# Minibinder variants against a Bacteroidales flavodoxin-like domain-containing protein

The target is a flavodoxin-like domain-containing protein from Bacteroidales.

Target sequence: MKTAILYLSKHGTTEKVARIIGDKLEEKDAELINLEKVQPSLDQYDRIIIGGSVYVGTVNKKLTSYCIENETLLAQKQLGLFVCGMEPDPDKQQTELETAFPKSLQGKAKATGFMGGEFILEKMNFMERFIVKKIAHTKVSSSNIHEETINLFVEKLKE

Starting binder sequence: SIDEKIAATEAEMAETMAQIKKLEDEVAADPGDGEPEKEAEIDMLEDLLHVLNQLLNMLRAQQ

Co-folded model of the target and the binder:
């Protein structure tokens, strides 16, 4: 089984989750690919896992466009879909997950999950941090990654 | 107050989304010109929007 974990991440949380998934799959040849930097050919992989961060109820349009452009090929793979975000309400988390990817891929996916998220000041650039501090005067970072959800997600993929 | 911080965050998000849409409309109106500077600006604004959305969710959790 050849696996690619495709993610779109700028502040590192989705990449961290992708690495955790890769480690838990126990596949030494699983490839982690940042879609921000490269868009690979998918033909060689049997399993594709796709992850992105949710903002304003959806994921980055680059990720959505990639999924649409490759929809037919992705539907032929063993597919896992995940999102990261800070939404605290479980019902809204589920809604965000269900709307993040095309419906055809949602119905085909073997596993889906909302993996939680992080708010890490040290990962922000100066402009982002300045605006955050101006609005909120916060100096507190927060991490709420849903480890049990990740474990269930990987378990479903391995079934 | 938490309410004032939420309102300020929502206002900054709305302004950021409006700027993203403006840039996207400009790119769509002139496709194929190679607009790498506009795409880079959109990327930067989407990063900011992501951070603001995380902040908004954190503030709401404190209510």
């Amino acid at each position: 089984m050849k696996t690619a974990i495709l993610y779109l991440s700028k502040h590192g949380t989705t990449e961290k989750v992708a690495r955790i998934i890769g480690d838990k799959l126990e596949e030494k040849d699983a490839e982690l690919i940042n879609l921000e930097k490269v868009q690979p050919s998918l033909d060689q992989y049997d399993r594709i896992i796709i992850g992105g961060s949710v903002y304003v109820g959806t994921v980055n349009k680059k990720l959505t466009s990639y999924c649409i452009e490759n929809e037919t090929l992705l539907a032929q793979k063993q597919l896992g879909l995940f999102v990261c975000g800070m939404e605290p309400d479980p019902d809204k988390q589920q809604t965000e997950l269900e709307t993040a990817f095309p419906k055809s891929l949602q119905g085909k996916a073997k596993a889906t999950g909302f993996m939680g998220g992080e708010f890490i000041l040290e990962k922000m650039n100066f402009m982002e941090r300045f605006i955050v501090k101006k609005i909120a005067h916060t100096k507190v970072s927060s991490s709420n990654i849903h480890e049990e959800t990740i474990n269930l997600f990987v378990e479903k993929l391995k079934e | 107050s938490i309410d004032e911080k939420i309102a300020a965050t929502e206002a900054e998000m709305a302004e950021t989304m409006a700027q993203i849409k403006k840039l996207e409309d400009e790119v769509a109106a002139d496709p194929g010109d190679g607009e790498p500077e506009k795409e880079a600006e959109i990327d930067m604004l989407e990063d900011l929007l992501h951070v603001l959305n995380q902040l908004l969710n954190m503030l709401r959790a404190q209510q």

All structures and binding effects described here, however plausible, are computed rather than measured.

## Leu49 to Phe

The starting binder is the first template, meaning the best design so far. Its Leu49, in helix 2, rests against target Tyr55 and Val56. With Leu49 to Phe, predicted affinity stays about where it was. The ring keeps only the Val56 contact, a loss that new contacts elsewhere may offset, and the template is unchanged.

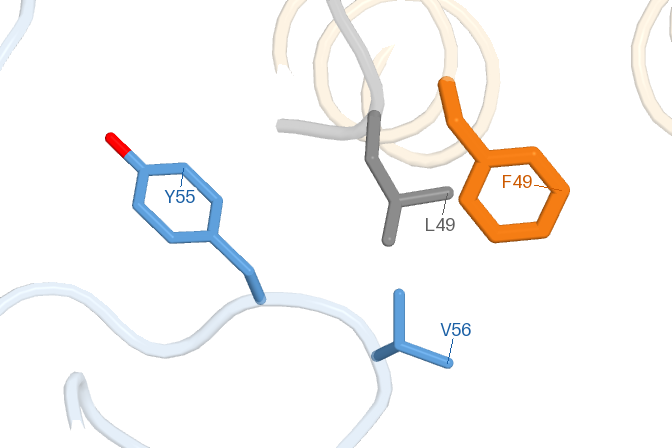
Leu49 to Phe, with the old side chain in gray, the new one in orange, and target Tyr55 and Val56 in blue. Dashes in these pictures mark polar contacts in a single prediction; the description keeps to bonds found in a majority of the models.

## Leu49 to Met

The same leucine beside target Tyr55 and Val56 becomes methionine. The modeled complex suggests that this does not appreciably change binding. Methionine only grazes both residues, so close packing here appears dispensable.

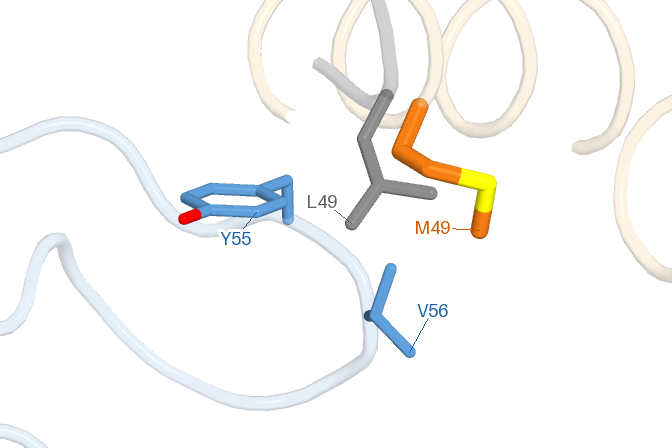
Leu49 to Met beside target Tyr55 and Val56.

## Ala8 to Leu

Ala8, in helix 1, lies just within reach of target Ile135. The binder with Ala8 to Leu roughly matches the template in predicted affinity. Leucine meets Ile135 more fully, but to no evident benefit, and is not retained.

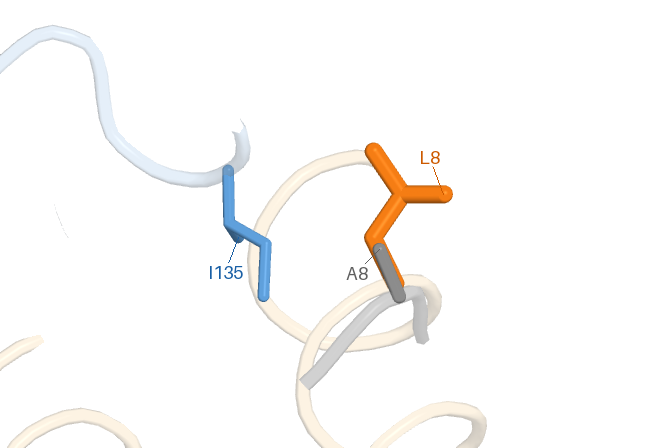
Ala8 to Leu beside target Ile135.

## Gln54 to Ile

Gln54, in helix 2, contacts target Met86 and Phe119 and hydrogen-bonds to the Glu118 backbone. Within the binder, the Gln54 to Ile change decreases predicted affinity. Isoleucine keeps both nonpolar contacts but cannot form the hydrogen bond, suggesting that the site prefers a polar side chain.

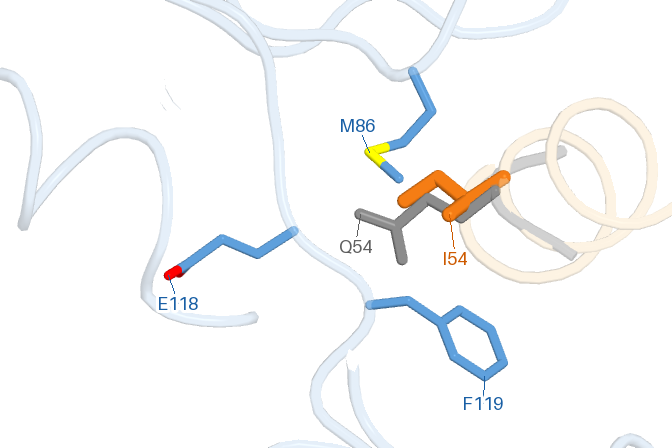
Gln54 to Ile with target Met86, Glu118 and Phe119.

## Leu48 to Asn

Leu48 sits midway along helix 2, against target Glu128 and Ile131. With Leu48 to Asn, computed affinity falls. The variant cannot be placed reliably on the target, but a short polar amide is probably a poor partner for Ile131.

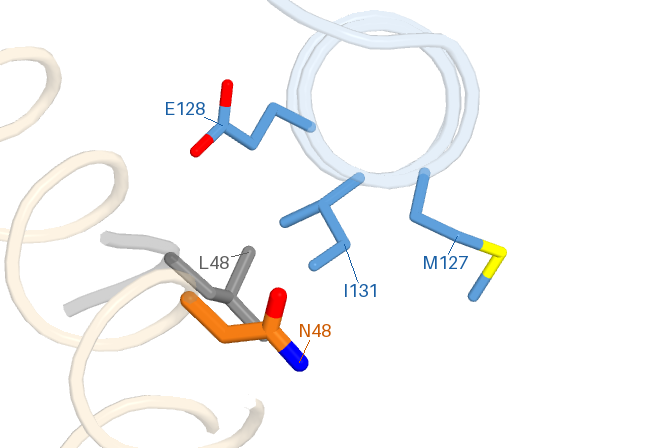
Leu48 to Asn with target Met127, Glu128 and Ile131.

## Lys5 to Gln and Leu55 to Val

Lys5 touches target Ala136 and hydrogen-bonds to its backbone, while Leu55 nestles among target Phe119, Val132, Ile135 and Ala136. Modeling suggests that Lys5 to Gln with Leu55 to Val greatly loosens binding relative to the template. The bound arrangement is uncertain. Valine may underfill the hydrophobic pocket, although either mutation could be responsible.

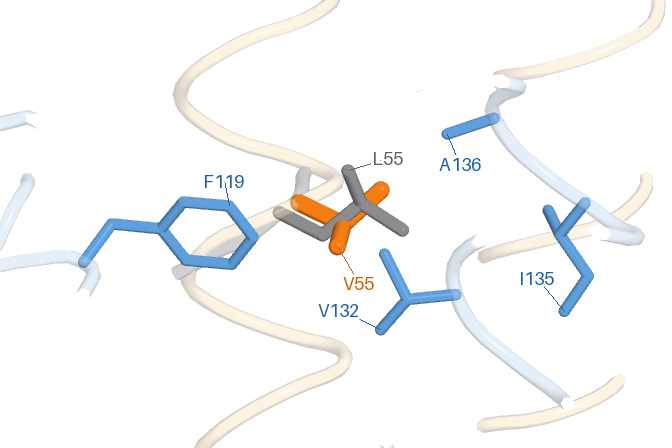
Leu55 to Val among target Phe119, Val132, Ile135 and Ala136.

## Glu46 to Val

Glu46, in helix 2, hydrogen-bonds to target Asn60. The binder with Glu46 to Val is predicted to roughly match the template. Valine trades that bond for contact with target Tyr55, possibly an even exchange, and is not adopted.

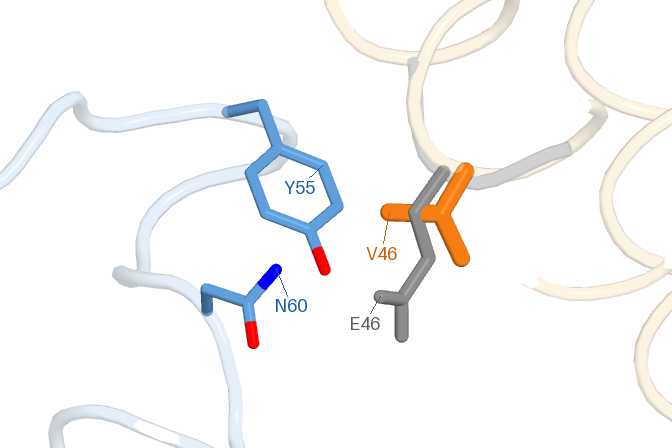
Glu46 to Val with target Tyr55 and Asn60.

## Met44 to Glu and Asn53 to Pro

In helix 2, Met44 has no consistent partner and Asn53 leans on target Tyr55. Changing Met44 to Glu and Asn53 to Pro decreases predicted affinity. Glu44 only skims target Met127, as Pro53 does target Tyr55 and Val56. Proline lacks the backbone hydrogen that a helix relies on and is the likelier cause, though it is not tested alone.

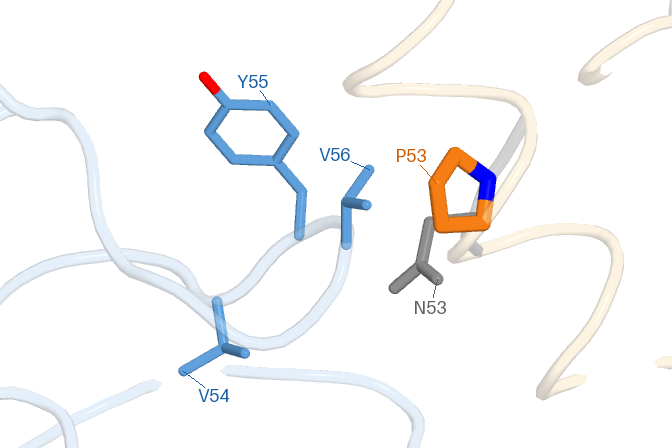
Asn53 to Pro near target Val54, Tyr55 and Val56.

## Leu48 to Phe

Leu48, which contacts target Glu128 and Ile131, now becomes phenylalanine. With this mutation, predicted affinity falls sharply. No dependable complex emerges, but the ring may be too bulky. Together with the asparagine variant, this suggests that the site selects for both size and hydrophobicity.

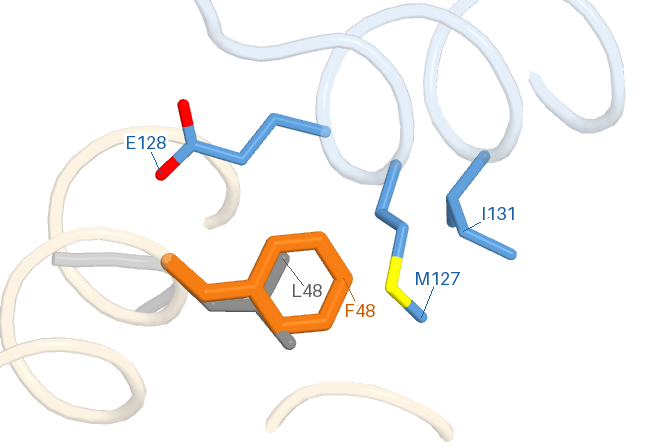
Leu48 to Phe with target Met127, Glu128 and Ile131.

## Asp47 to Trp and Leu52 to Phe

Asp47 forms a salt bridge with target Lys10, touches His11 and lies near the similarly charged Glu128. Binder Leu52 brushes target Ile131 and Ile135. Modeling suggests that Asp47 to Trp with Leu52 to Phe loosens binding severely. The new contacts are unresolved, but losing the salt bridge and crowding the interface with two rings could both contribute.

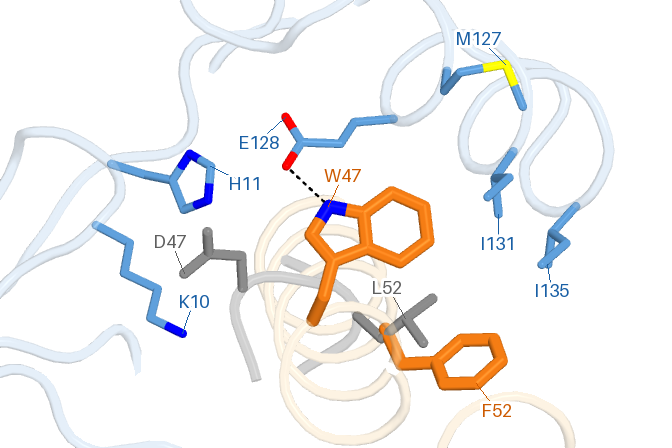
Asp47 to Trp and Leu52 to Phe with target Lys10, His11, Glu128, Ile131 and Ile135.

## Asp43 to Tyr and Asp47 to Tyr

Both aspartates pair with target Lys10, and Asp43 also pairs with target Lys62. The binder with tyrosine at both positions is predicted to underperform the template by a wide margin. Its placement is unreliable, but the result is consistent with these lysines favoring acidic partners.

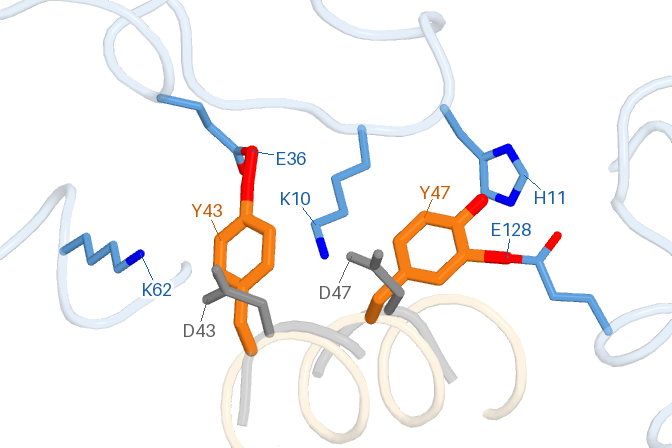
Asp43 to Tyr and Asp47 to Tyr with target Lys10, His11, Glu36, Lys62 and Glu128.

## Glu46 to Ala and Asn53 to Ser

Glu46 hydrogen-bonds to target Asn60, and Asn53 contacts target Tyr55. Changing Glu46 to Ala and Asn53 to Ser hardly alters predicted affinity. Ala46 makes only marginal contact with Tyr55, while Ser53 gains a hydrogen bond to the backbone of target Val56 that may compensate. Neither mutation is kept.

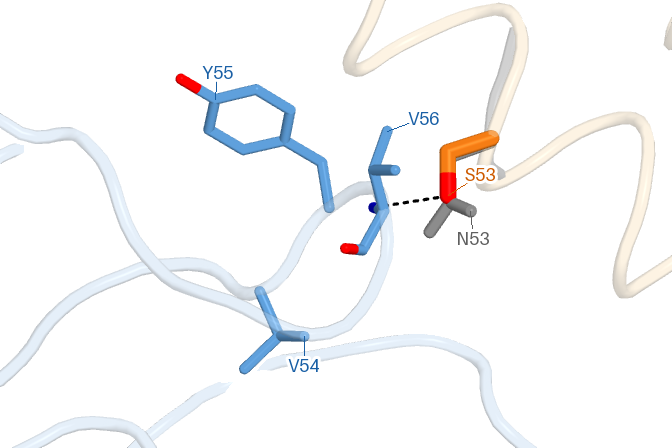
Asn53 to Ser near target Val54, Tyr55 and Val56.

## Leu59 to Phe

Leu59, near the end of helix 2, makes no lasting contact with the target. With Leu59 to Phe, predicted affinity rises. The ring reaches target Ile135 and Ala136, while binder Leu55 loses touch with Ala136. The larger side chain probably helps by extending the hydrophobic interface along this target helix. This variant becomes the template.

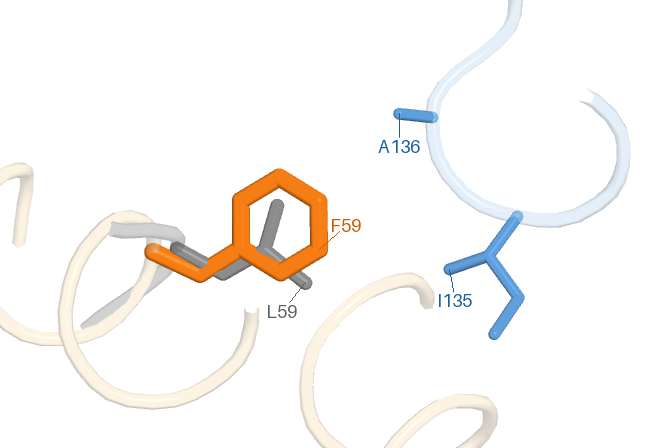
Leu59 to Phe beside target Ile135 and Ala136.

## Glu10 to Arg

Glu10, in binder helix 1, has no regular partner on the target. The modeled complex suggests that Glu10 to Arg tightens binding. The arginine also stays clear of the target, so its contacts do not explain the gain, although binder Arg60 now meets target Pro88. An indirect effect of making the acidic binder less negative is possible. The mutation joins Phe59 in the template.

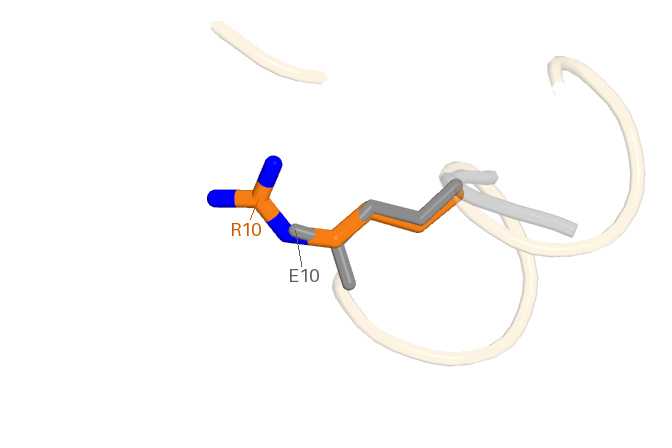
Glu10 to Arg, with no target residue close enough to show.

## Met44 to Ile and Leu55 to Trp

In this template, Met44 contacts target Met127, and Leu55 sits against target Phe119, Val132 and Ile135. The binder with Met44 to Ile and Leu55 to Trp falls far short of the template in predicted affinity. Its bound geometry is uncertain. Tryptophan may overfill a pocket suited to leucine, but the two effects cannot be separated.

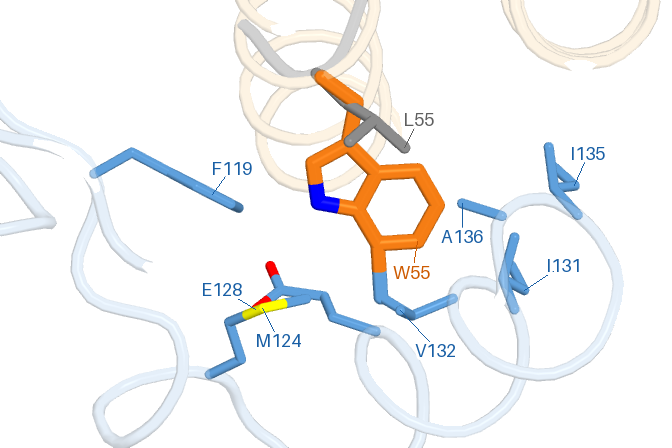
Leu55 to Trp among target residues including Phe119, Met124, Val132 and Ile135.

## Met58 to Ser

Met58, late in helix 2, spans target Met86, Phe119, Val140 and Ser142. Within the binder, the Met58 to Ser change decreases computed affinity. Serine retains only a glancing contact with Met86 and is probably too small and polar to cover this largely nonpolar patch.

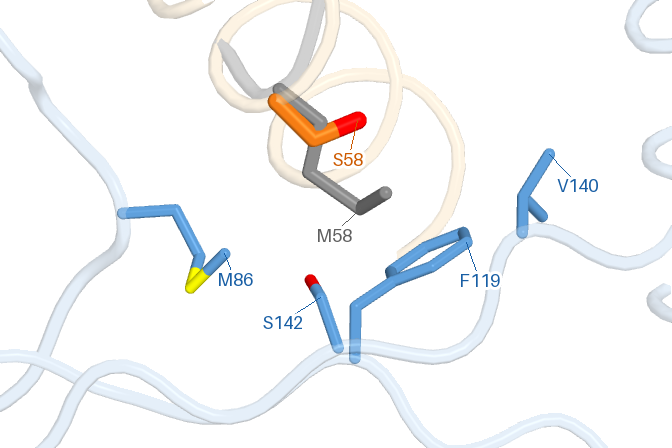
Met58 to Ser with target Met86, Phe119, Val140 and Ser142.

## Gln54 to Asp and Met58 to Leu

Gln54 and Met58 both contact target Met86 and Phe119, and Met58 also reaches target Val140 and Ser142. With Gln54 to Asp and Met58 to Leu, predicted affinity rises. Asp54 keeps both partners, whereas Leu58 keeps only Phe119. Elsewhere, binder Glu46 and Asn53 gain hydrogen bonds to target Tyr55 and the Val56 backbone, respectively, and binder Leu49 regains contact with Tyr55. Helix 2 may therefore sit better overall, though neither mutation can be credited alone. Both enter the template.

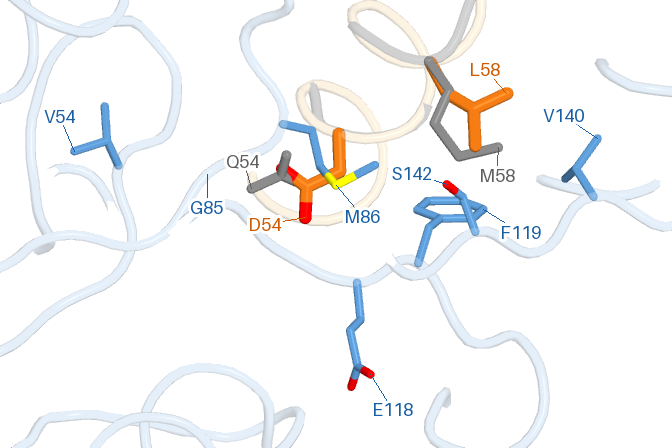
Gln54 to Asp and Met58 to Leu with target Met86, Glu118, Phe119, Val140 and Ser142.

## Leu58 to Ile

Leu58 rests on target Phe119. The modeled complex suggests that Leu58 to Ile leaves binding essentially unchanged. Isoleucine additionally reaches target Met86, Val140 and Ser142, so hydrophobic bulk seems to matter more here than breadth of contact. The template keeps leucine.

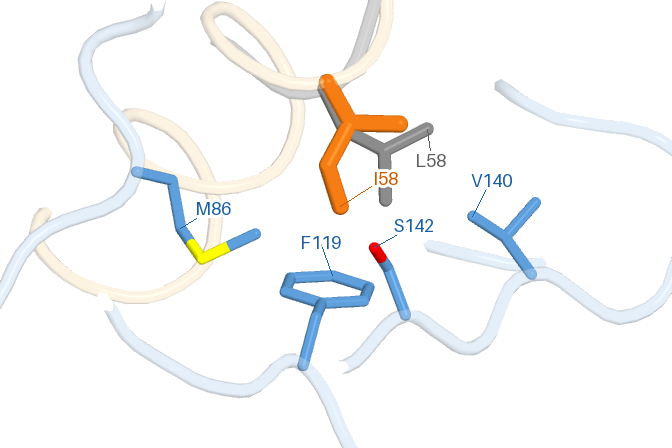
Leu58 to Ile with target Met86, Phe119, Val140 and Ser142.

## Ala61 to Tyr

Ala61, at the tip of helix 2, touches target Pro88. The binder with Ala61 to Tyr is expected to bind about as well as the template. The ring finds no partner beyond Pro88, perhaps because it lies at the edge of the interface, and alanine stays.

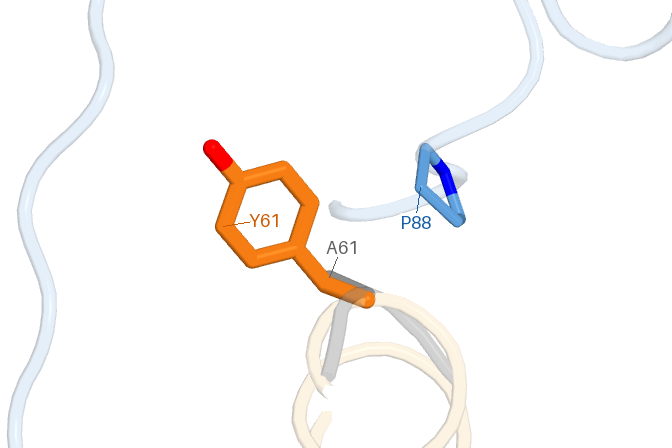
Ala61 to Tyr beside target Pro88.

## Glu10 to Arg, Gln54 to Asp, Met58 to Leu and Leu59 to Phe combined

The best design carries these four mutations. Its interface is modeled with confidence, and it is predicted to bind far better than the starting binder.

Final binder sequence: SIDEKIAATRAEMAETMAQIKKLEDEVAADPGDGEPEKEAEIDMLEDLLHVLNDLLNLFRAQQ

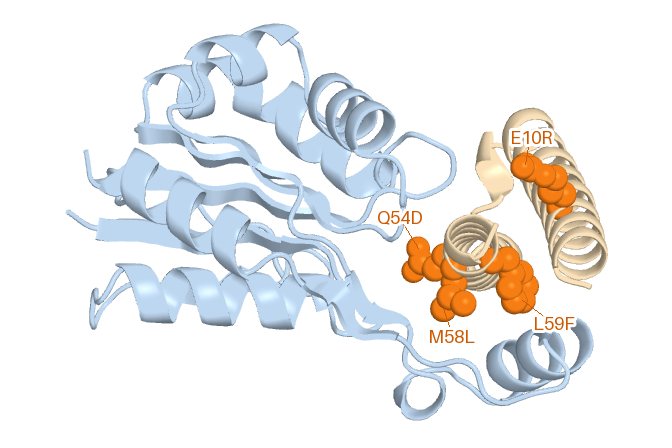
The final complex, with the target in pale blue, the binder in pale orange and the mutated side chains as orange spheres.

The predictions favor a binder whose helix 2 lays well-fitted hydrophobic side chains against target Phe119, Ile131, Val132, Ile135 and Ala136. This means leucine at binder positions 48 and 55, leucine or isoleucine at 58, and phenylalanine at 59. Around this core, they favor an acidic residue at 47 facing target Lys10, a polar residue at 54 (aspartate, when paired with Leu58), and arginine over glutamate at binder position 10, outside the interface. Positions 8, 46, 49 and 61 tolerate the substitutions tried but gain nothing from them.

The predictions disfavor asparagine or phenylalanine at 48, isoleucine at 54 and serine at 58. On the weaker evidence of paired mutations, they also argue against resizing Leu55, placing proline within helix 2, and replacing Asp43 and Asp47 with aromatic residues.